Scientist: The target is a DUF433 domain-containing protein from Halomicroarcula, or possibly one domain of it, and the site is mostly helical, with some loop residues.

The target sequence is: MGQHRHLDLSGSEPAIAGTRISVLDVYHISSELDDEEAEKTLFDDWDLNEEQVEAALSYYRENESEMRDIQEQKSEAVNS

The starting minibinder is: SARLRRAAGSEEARRELMEEAKALLIRAMKMKTASLEERIRVYREVAEELEEILAELRADPNASPEVIRAFTDLRNMVQYELNEAEAEAQ

Predicted complex (target, then binder):
Amino acid sequence: MGQHRHLDLSGSEPAIAGTRISVLDVYHISSELDDEEAEKTLFDDWDLNEEQVEAALSYYRENESEMRDIQEQKSEAVNS
Amino acid sequence: SARLRRAAGSEEARRELMEEAKALLIRAMKMKTASLEERIRVYREVAEELEEILAELRADPNASPEVIRAFTDLRNMVQYELNEAEAEAQ
Repeated sequence: MGQHRHLDLSGSEPAIAGTRISVLDVYHISSELDDEEAEKTLFDDWDLNEEQVEAALSYYRENESEMRDIQEQKSEAVNS
Repeated sequence: SARLRRAAGSEEARRELMEEAKALLIRAMKMKTASLEERIRVYREVAEELEEILAELRADPNASPEVIRAFTDLRNMVQYELNEAEAEAQ
């Protein structure tokens, strides 16, 4: 089964181990930009590799309700 | 402002606004690997721009709900990151 080899699950949200880049960050870049710009951000700007990106996207797909709750919690924290 | 006055009247204006949202997203997301000082500076700039855009969109009765939602989601994400960075700096 999938291992979280590239992820750190010990913090307030799932993240790429050793970075400030969260699973939600990878998901947003991948889903909201076209492929060329997403790849530039993920691989060039953030210096991630394919395995890290796939680990984050797989986590999102397998844990959608958790990820949506986290996003909602962040939105609630900033709205009055 | 000129692009917001055209938002309600054309699909082209809607596309231009969505491209602007994507550009702001990229600008903010590049900060994930930046210094704390640079993160705070850029997040503040982006948040201020997003608030101005949202104020204009909300005042336009013909603004697309899809566009308003996109900028709202982005504003919330950026404001959350700004709050976290400012707390870390204090």

How do they meet?

Colleague: Every structure and binding outcome here is predicted, and none is measured. The binder's first helix lies against target I29, L33 and W46, among the acidic D25, E32, E37 and D45. Its second helix reaches target R20, and its third rests on target K74, S75 and V78.

Scientist: The first trial makes I26->L in helix 1 and Y80->W in helix 3. Binder I26 touches target L33 and E37, and Y80 touches target K74 and V78. What does the pair do to the strength of the complex?

Colleague: Nothing notable is predicted, so the starting design remains the current lead. The tryptophan keeps the tyrosine's partners, while the leucine only grazes target L33 and T41. Both could be neutral, or their effects could cancel.

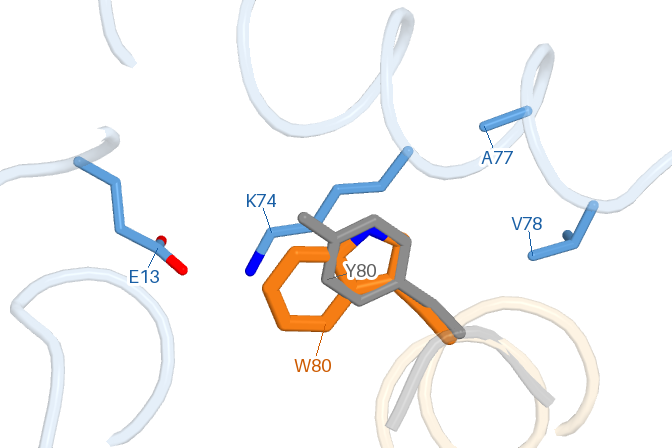
Binder Y80->W, with the old side chain gray and the new orange, beside target E13, K74, A77 and V78 in blue. Dashes in these pictures mark polar contacts in a single prediction; the text counts only contacts that most of the models share.

Scientist: Next come K22->W, T33->M and R39->E, where the old residues touch target L33, W46 and R20, respectively. What is the net effect on binding?

Colleague: A large predicted loss. The glutamate forms a salt bridge with target R20, but the pose shifts, with the tryptophan on target H28 and E32 and the methionine on target I21 and W46. Added bulk on helix 1 may outweigh the better charge match.

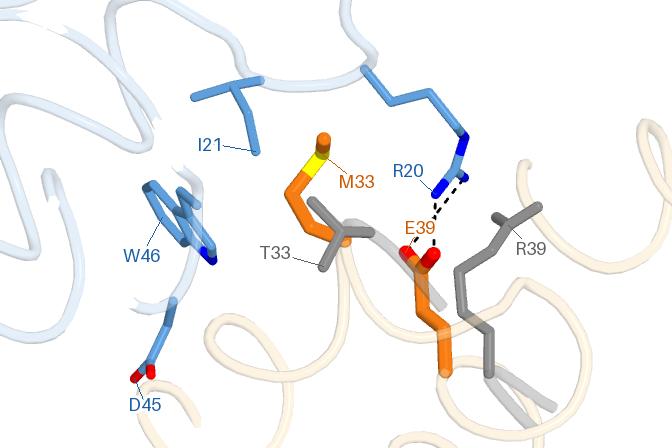
Binder T33->M and R39->E with target R20, I21, D45 and W46.

Scientist: Take A23->R, L25->F and Y80->W. In helix 1, binder A23 has no lasting contact and L25 touches target E32; the tyrosine rests on target K74 and V78. Would this hurt the binder's grip?

Colleague: No, it is predicted to improve it, and this becomes the current lead. Binder F25 spreads over target H28, I29, E32 and L33, while the arginine finds no partner and the tryptophan keeps the old ones. Binder K22 and K30 gain salt bridges to target E37 and D45. The phenyl ring's broader packing is a plausible cause, though it is not tested alone.

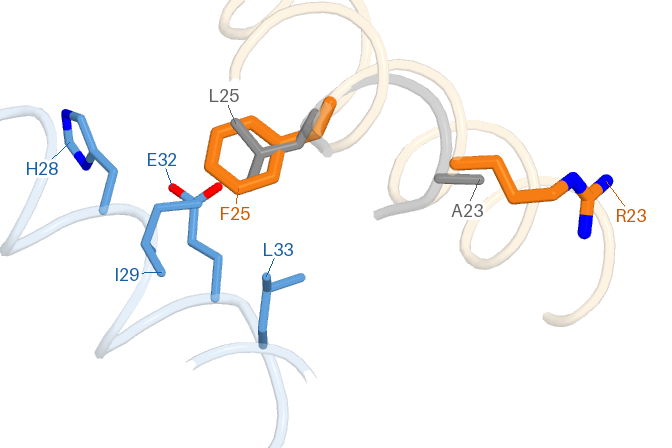
Binder L25->F and A23->R with target H28, I29, E32 and L33.

Scientist: Now K22->L, K32->L and E81->S. Binder K22 pairs with target E37; binder K32 pairs with target D25 and touches I21 and W46; binder E81 sits near the like-charged target D25. Does binding get worse or better?

Colleague: Much worse, the predictions suggest. Both salt bridges go, leaving binder L22 on target L33 and binder L32 against target R20 and I21. The pose shifts, and binder F25 loses most of its packing. Losing the lysines probably costs more than the serine saves in repulsion.

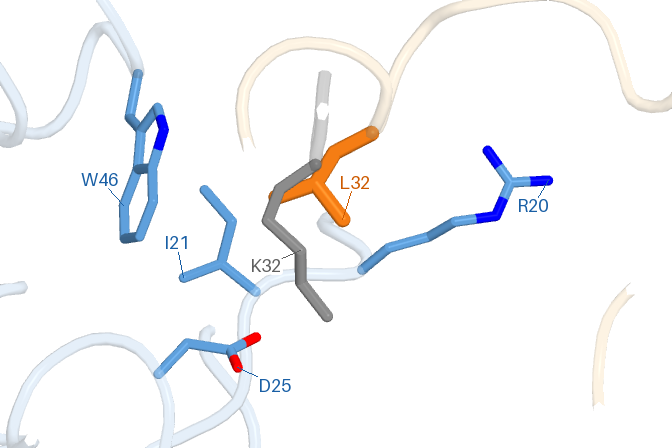
Binder K32->L with target R20, I21, D25 and W46.

Scientist: Another trial combines K32->R, N76->Y and Q79->R. The lysine pairs with target D25, and both helix 3 residues touch target V78. Where does this stand relative to the current lead?

Colleague: Far behind in predicted binding. No reliable pose emerges, so contacts cannot explain it. Keeping a positive charge at binder position 32 is not enough in this combination.

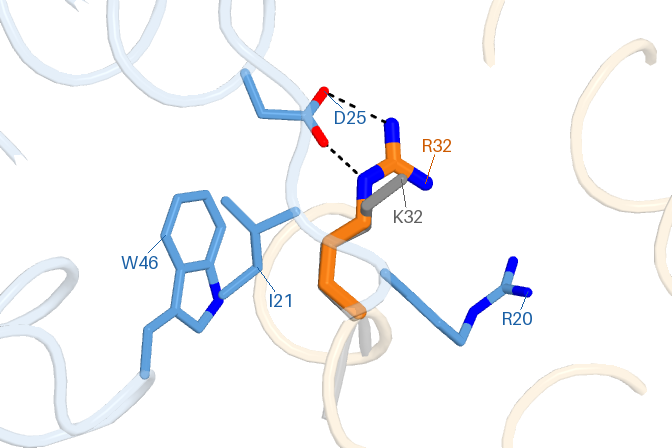
Binder K32->R with target R20, I21, D25 and W46.

Scientist: Consider I26->W, N76->D and E88->S. The isoleucine touches target L33, the asparagine target V78, and the glutamate just brushes target R20. Would this variant lose grip?

Colleague: Yes, its grip is expected to loosen. The tryptophan hydrogen-bonds to target T41 and the aspartate to target S75 and N79, while the serine makes no contact. However, binder K22 loses target L33 and its bridge to E37, and binder F25 loses target E32. The new bonds apparently fail to repay the disturbance along helix 1.

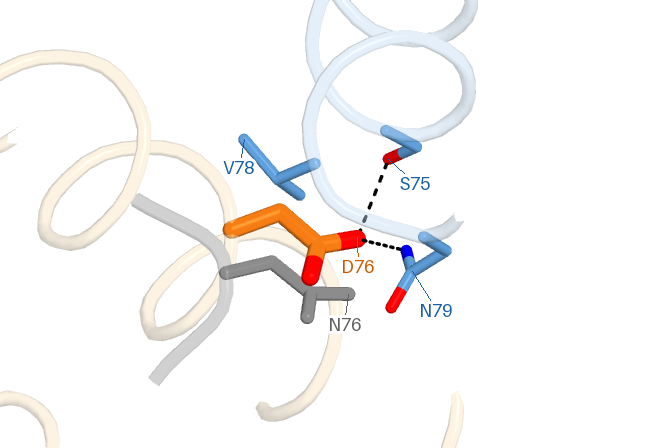
Binder N76->D with target S75, V78 and N79.

Scientist: Next are A21->R and T33->V, both in helix 1. The alanine has no regular partner, and the threonine lies on target W46. What do they do to the strength of the complex?

Colleague: They strengthen it in the prediction, and both are carried into the current lead. Binder R21 forms a salt bridge with target E32, and V33 stays on target W46, although binder K30 loses its bridge to target D45. Valine is about threonine's size but nonpolar, which should suit an indole ring. Either substitution, or both, may be responsible.

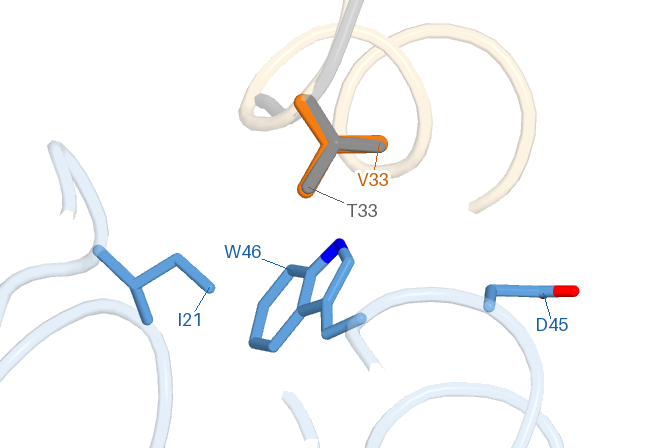
Binder T33->V with target I21, D45 and W46.

Scientist: Then come A2->F and D60->S in loops, with A28->V in helix 1. None of the old residues holds a target contact. What is the net effect on binding?

Colleague: No net effect is predicted, and the current lead stays. The new side chains also stay clear of the target, which probably explains it.

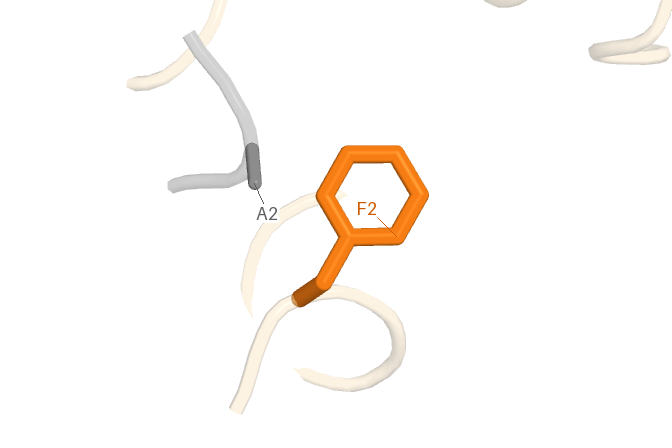
Binder A2->F, with the old binder laid onto the new pose and no target residue near enough to draw.

Scientist: Take M29->Y and Q79->M. Binder M29, in helix 1, touches target D25, I29 and W46, with a backbone hydrogen bond to W46. Binder Q79 touches target V78. Would these hurt the grip?

Colleague: No, predicted binding holds steady, and neither is kept. Both preserve the old contacts, and the tyrosine adds a hydrogen bond to target H28. Such a bond may gain little if it merely replaces one to water.

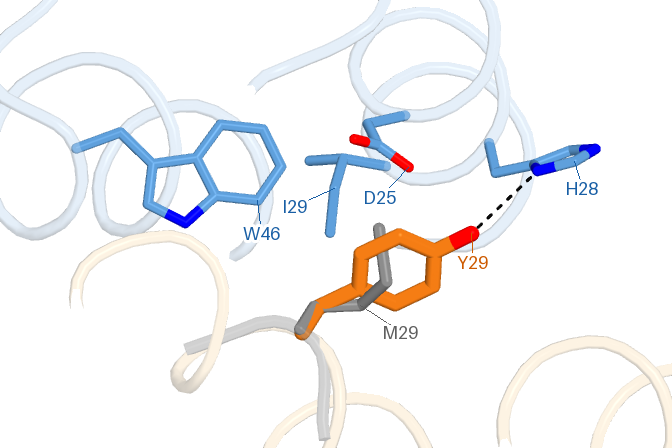
Binder M29->Y with target D25, H28, I29 and W46.

Scientist: Now Q79->L and W80->L. Both old residues lie against target V78, and the tryptophan also against target K74. Does binding get worse or better?

Colleague: Worse, by the prediction. The leucines touch the same partners, so the contacts alone do not explain it. Since binder position 79 tolerates methionine, I suspect the loss of the broad aromatic face at 80.

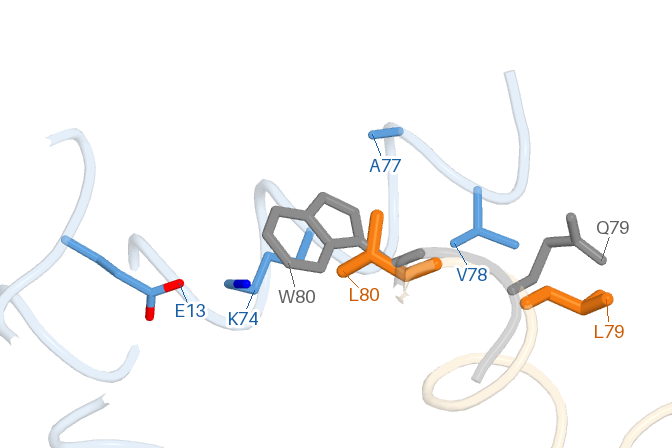
Binder W80->L and Q79->L with target E13, K74, A77 and V78.

Scientist: The next trial has R39->L, N76->F and E88->I. Binder R39 lies against target R20 despite their like charges, binder E88 now pairs with that same arginine, and binder N76 touches target V78. Where does it stand against the current lead?

Colleague: Far behind, as modelled. The leucine scarcely reaches target R20, the isoleucine loses the salt bridge, and the phenylalanine rests on target V78 and N79. Removing the target arginine's acidic partner may be costly, though a bulky ring at binder position 76 could also contribute.

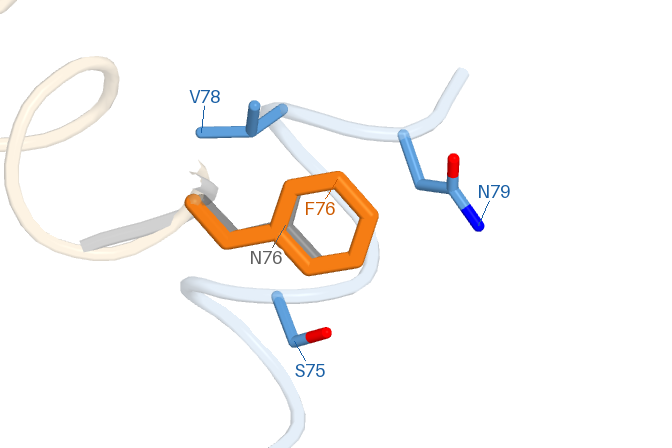
Binder N76->F with target S75, V78 and N79.

Scientist: Consider K22->R, M29->A and N76->T. The lysine touches target L33 and E37, the methionine target D25, I29 and W46, and the asparagine target V78. Would this variant lose grip?

Colleague: No, its computed grip stays about the same, so the current lead stands. The arginine keeps the bridge to target E37, the alanine keeps the backbone bond to target W46, and the threonine touches target S75 and V78. The methionine's packing seems dispensable here, though a restored bridge from binder K30 to target D45 may compensate.

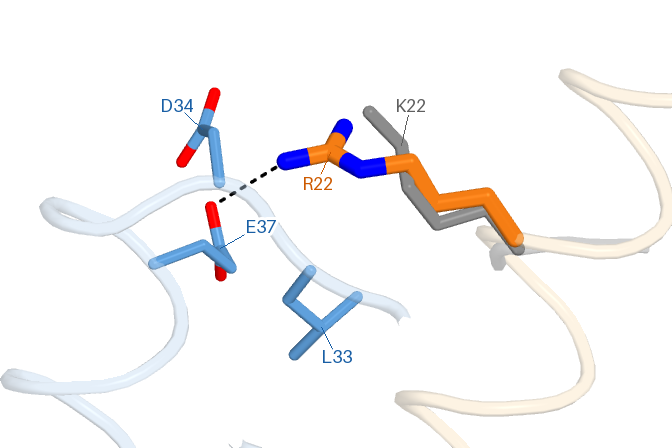
Binder K22->R with target L33, D34 and E37.

Scientist: Next are A7->E in a loop and M77->Y in helix 3, where neither old residue has a lasting contact. What do they do to the strength of the complex?

Colleague: Nothing notable in the prediction, and neither is kept. The glutamate stays off the target, while the tyrosine hydrogen-bonds to target D25. That carboxylate already pairs with binder K32, so another partner may add little.

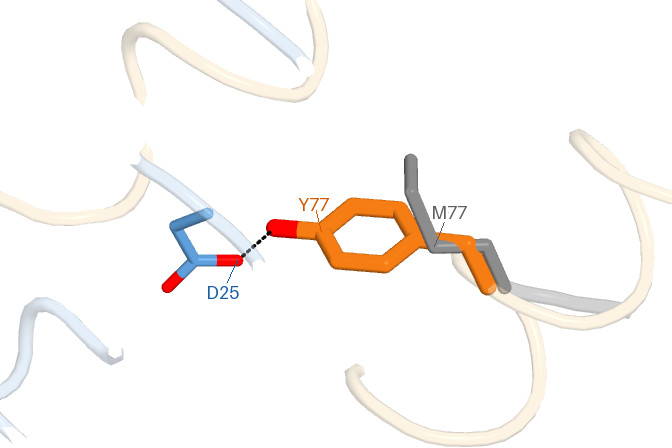
Binder M77->Y with target D25.

Scientist: Now M29->P and K32->E. The methionine lies on target D25, I29 and W46. The lysine pairs with target D25, touches I21 and W46, and now hydrogen-bonds to the backbone of target R20. What is the net effect on binding?

Colleague: A large computed loss. The pose shifts, the glutamate only skims target G18 and T19, and the proline touches target W46 without the backbone bond. Target D25 probably repels the reversed charge, and proline may distort the helix.

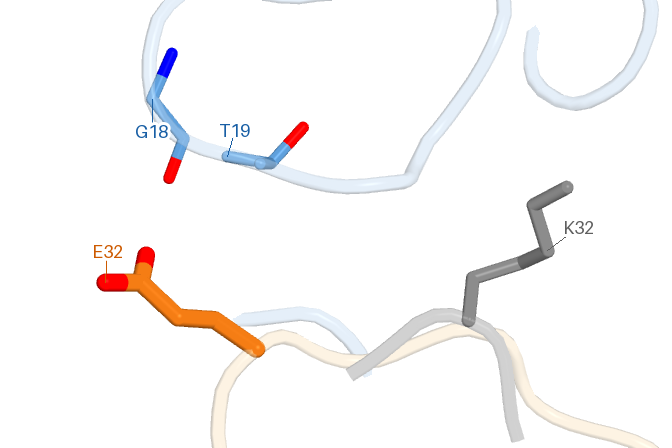
Binder K32->E with target G18 and T19, the old binder laid onto the new pose.

Scientist: Take M29->E, V33->Y and W80->F. The methionine touches target D25, I29 and W46, the valine target W46, and the tryptophan target K74 and V78. Would this hurt the grip?

Colleague: Yes, predicted binding weakens greatly. The glutamate keeps the backbone bond but puts negative charge beside target D25. The tyrosine touches target I21 and W46 and bonds to the latter's backbone, and the phenylalanine adds target A77. Since binder position 29 tolerates both alanine and tyrosine, charge is a likelier problem there than size, though bulk at 33 may also matter.

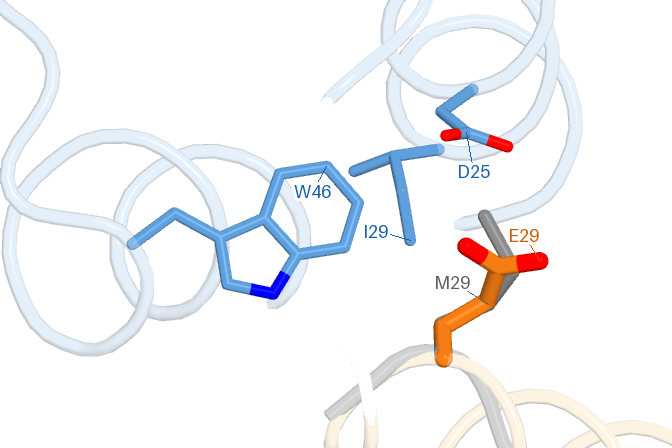
Binder M29->E with target D25, I29 and W46.

Scientist: Consider K32->Y and W80->H. The lysine sits among target R20, I21, D25 and W46, and the tryptophan on target K74 and V78. Would this variant lose grip?

Colleague: Yes, its modelled grip loosens sharply. The binder adopts a different pose, with the tyrosine against target E54, L57, S58 and R61 and the histidine out of contact. The lysine, the tryptophan or both presumably help hold the original placement.

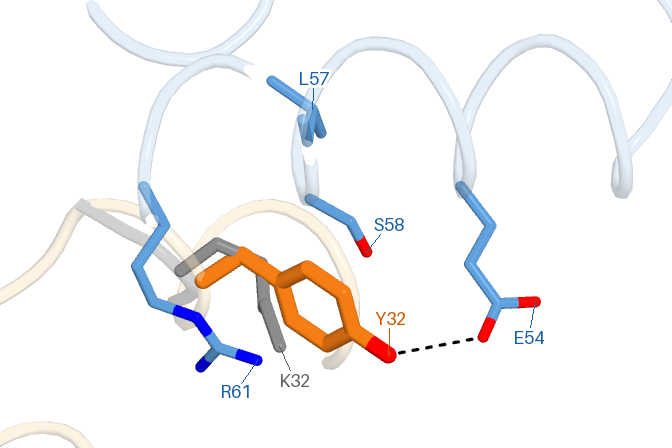
Binder K32->Y with target E54, L57, S58 and R61, the old binder laid onto the new pose.

Scientist: Which design is best overall?

Colleague: The one carrying A21->R, A23->R, L25->F, T33->V and Y80->W. It is predicted to bind far better than the start, with a confidently modelled interface.

Its sequence is: SARLRRAAGSEEARRELMEERKRLFIRAMKMKVASLEERIRVYREVAEELEEILAELRADPNASPEVIRAFTDLRNMVQWELNEAEAEAQ

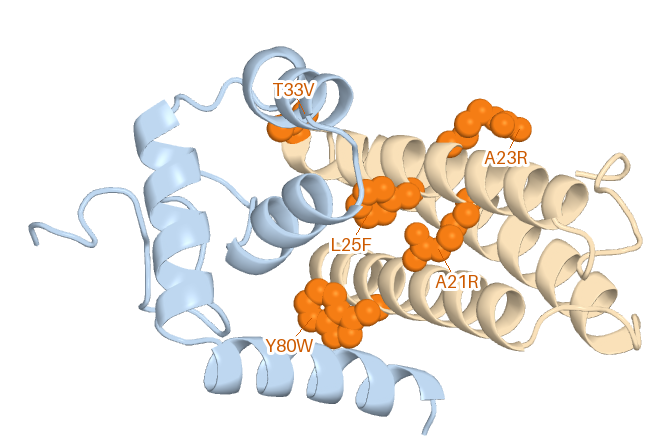
The final complex, with the target pale blue, the binder pale orange and side chains that differ from the start as orange spheres.

Scientist: What does this target want from a binder?

Colleague: The predictions favor a first helix with nonpolar packing flanked by positive charges. That means phenylalanine at binder position 25 over target I29 and L33, and a compact valine at 33 on target W46. Around them go arginine at 21 for target E32, lysine or arginine at 22 for target E37, and especially lysine at 32 for target D25. Every variant replacing that lysine fares far worse, although each carries other substitutions too. On helix 3, the predictions favor a large aromatic at 80 against target K74 and V78, and glutamate at 88 for target R20.

Binder position 29 accepts different sizes while keeping its backbone bond to target W46. The predictions argue against acid or proline there and, more tentatively, against bulky residues at binder positions 33 and 76. They give little reward for extra hydrogen bonds, particularly when helix 1 loses packing or salt bridges in exchange.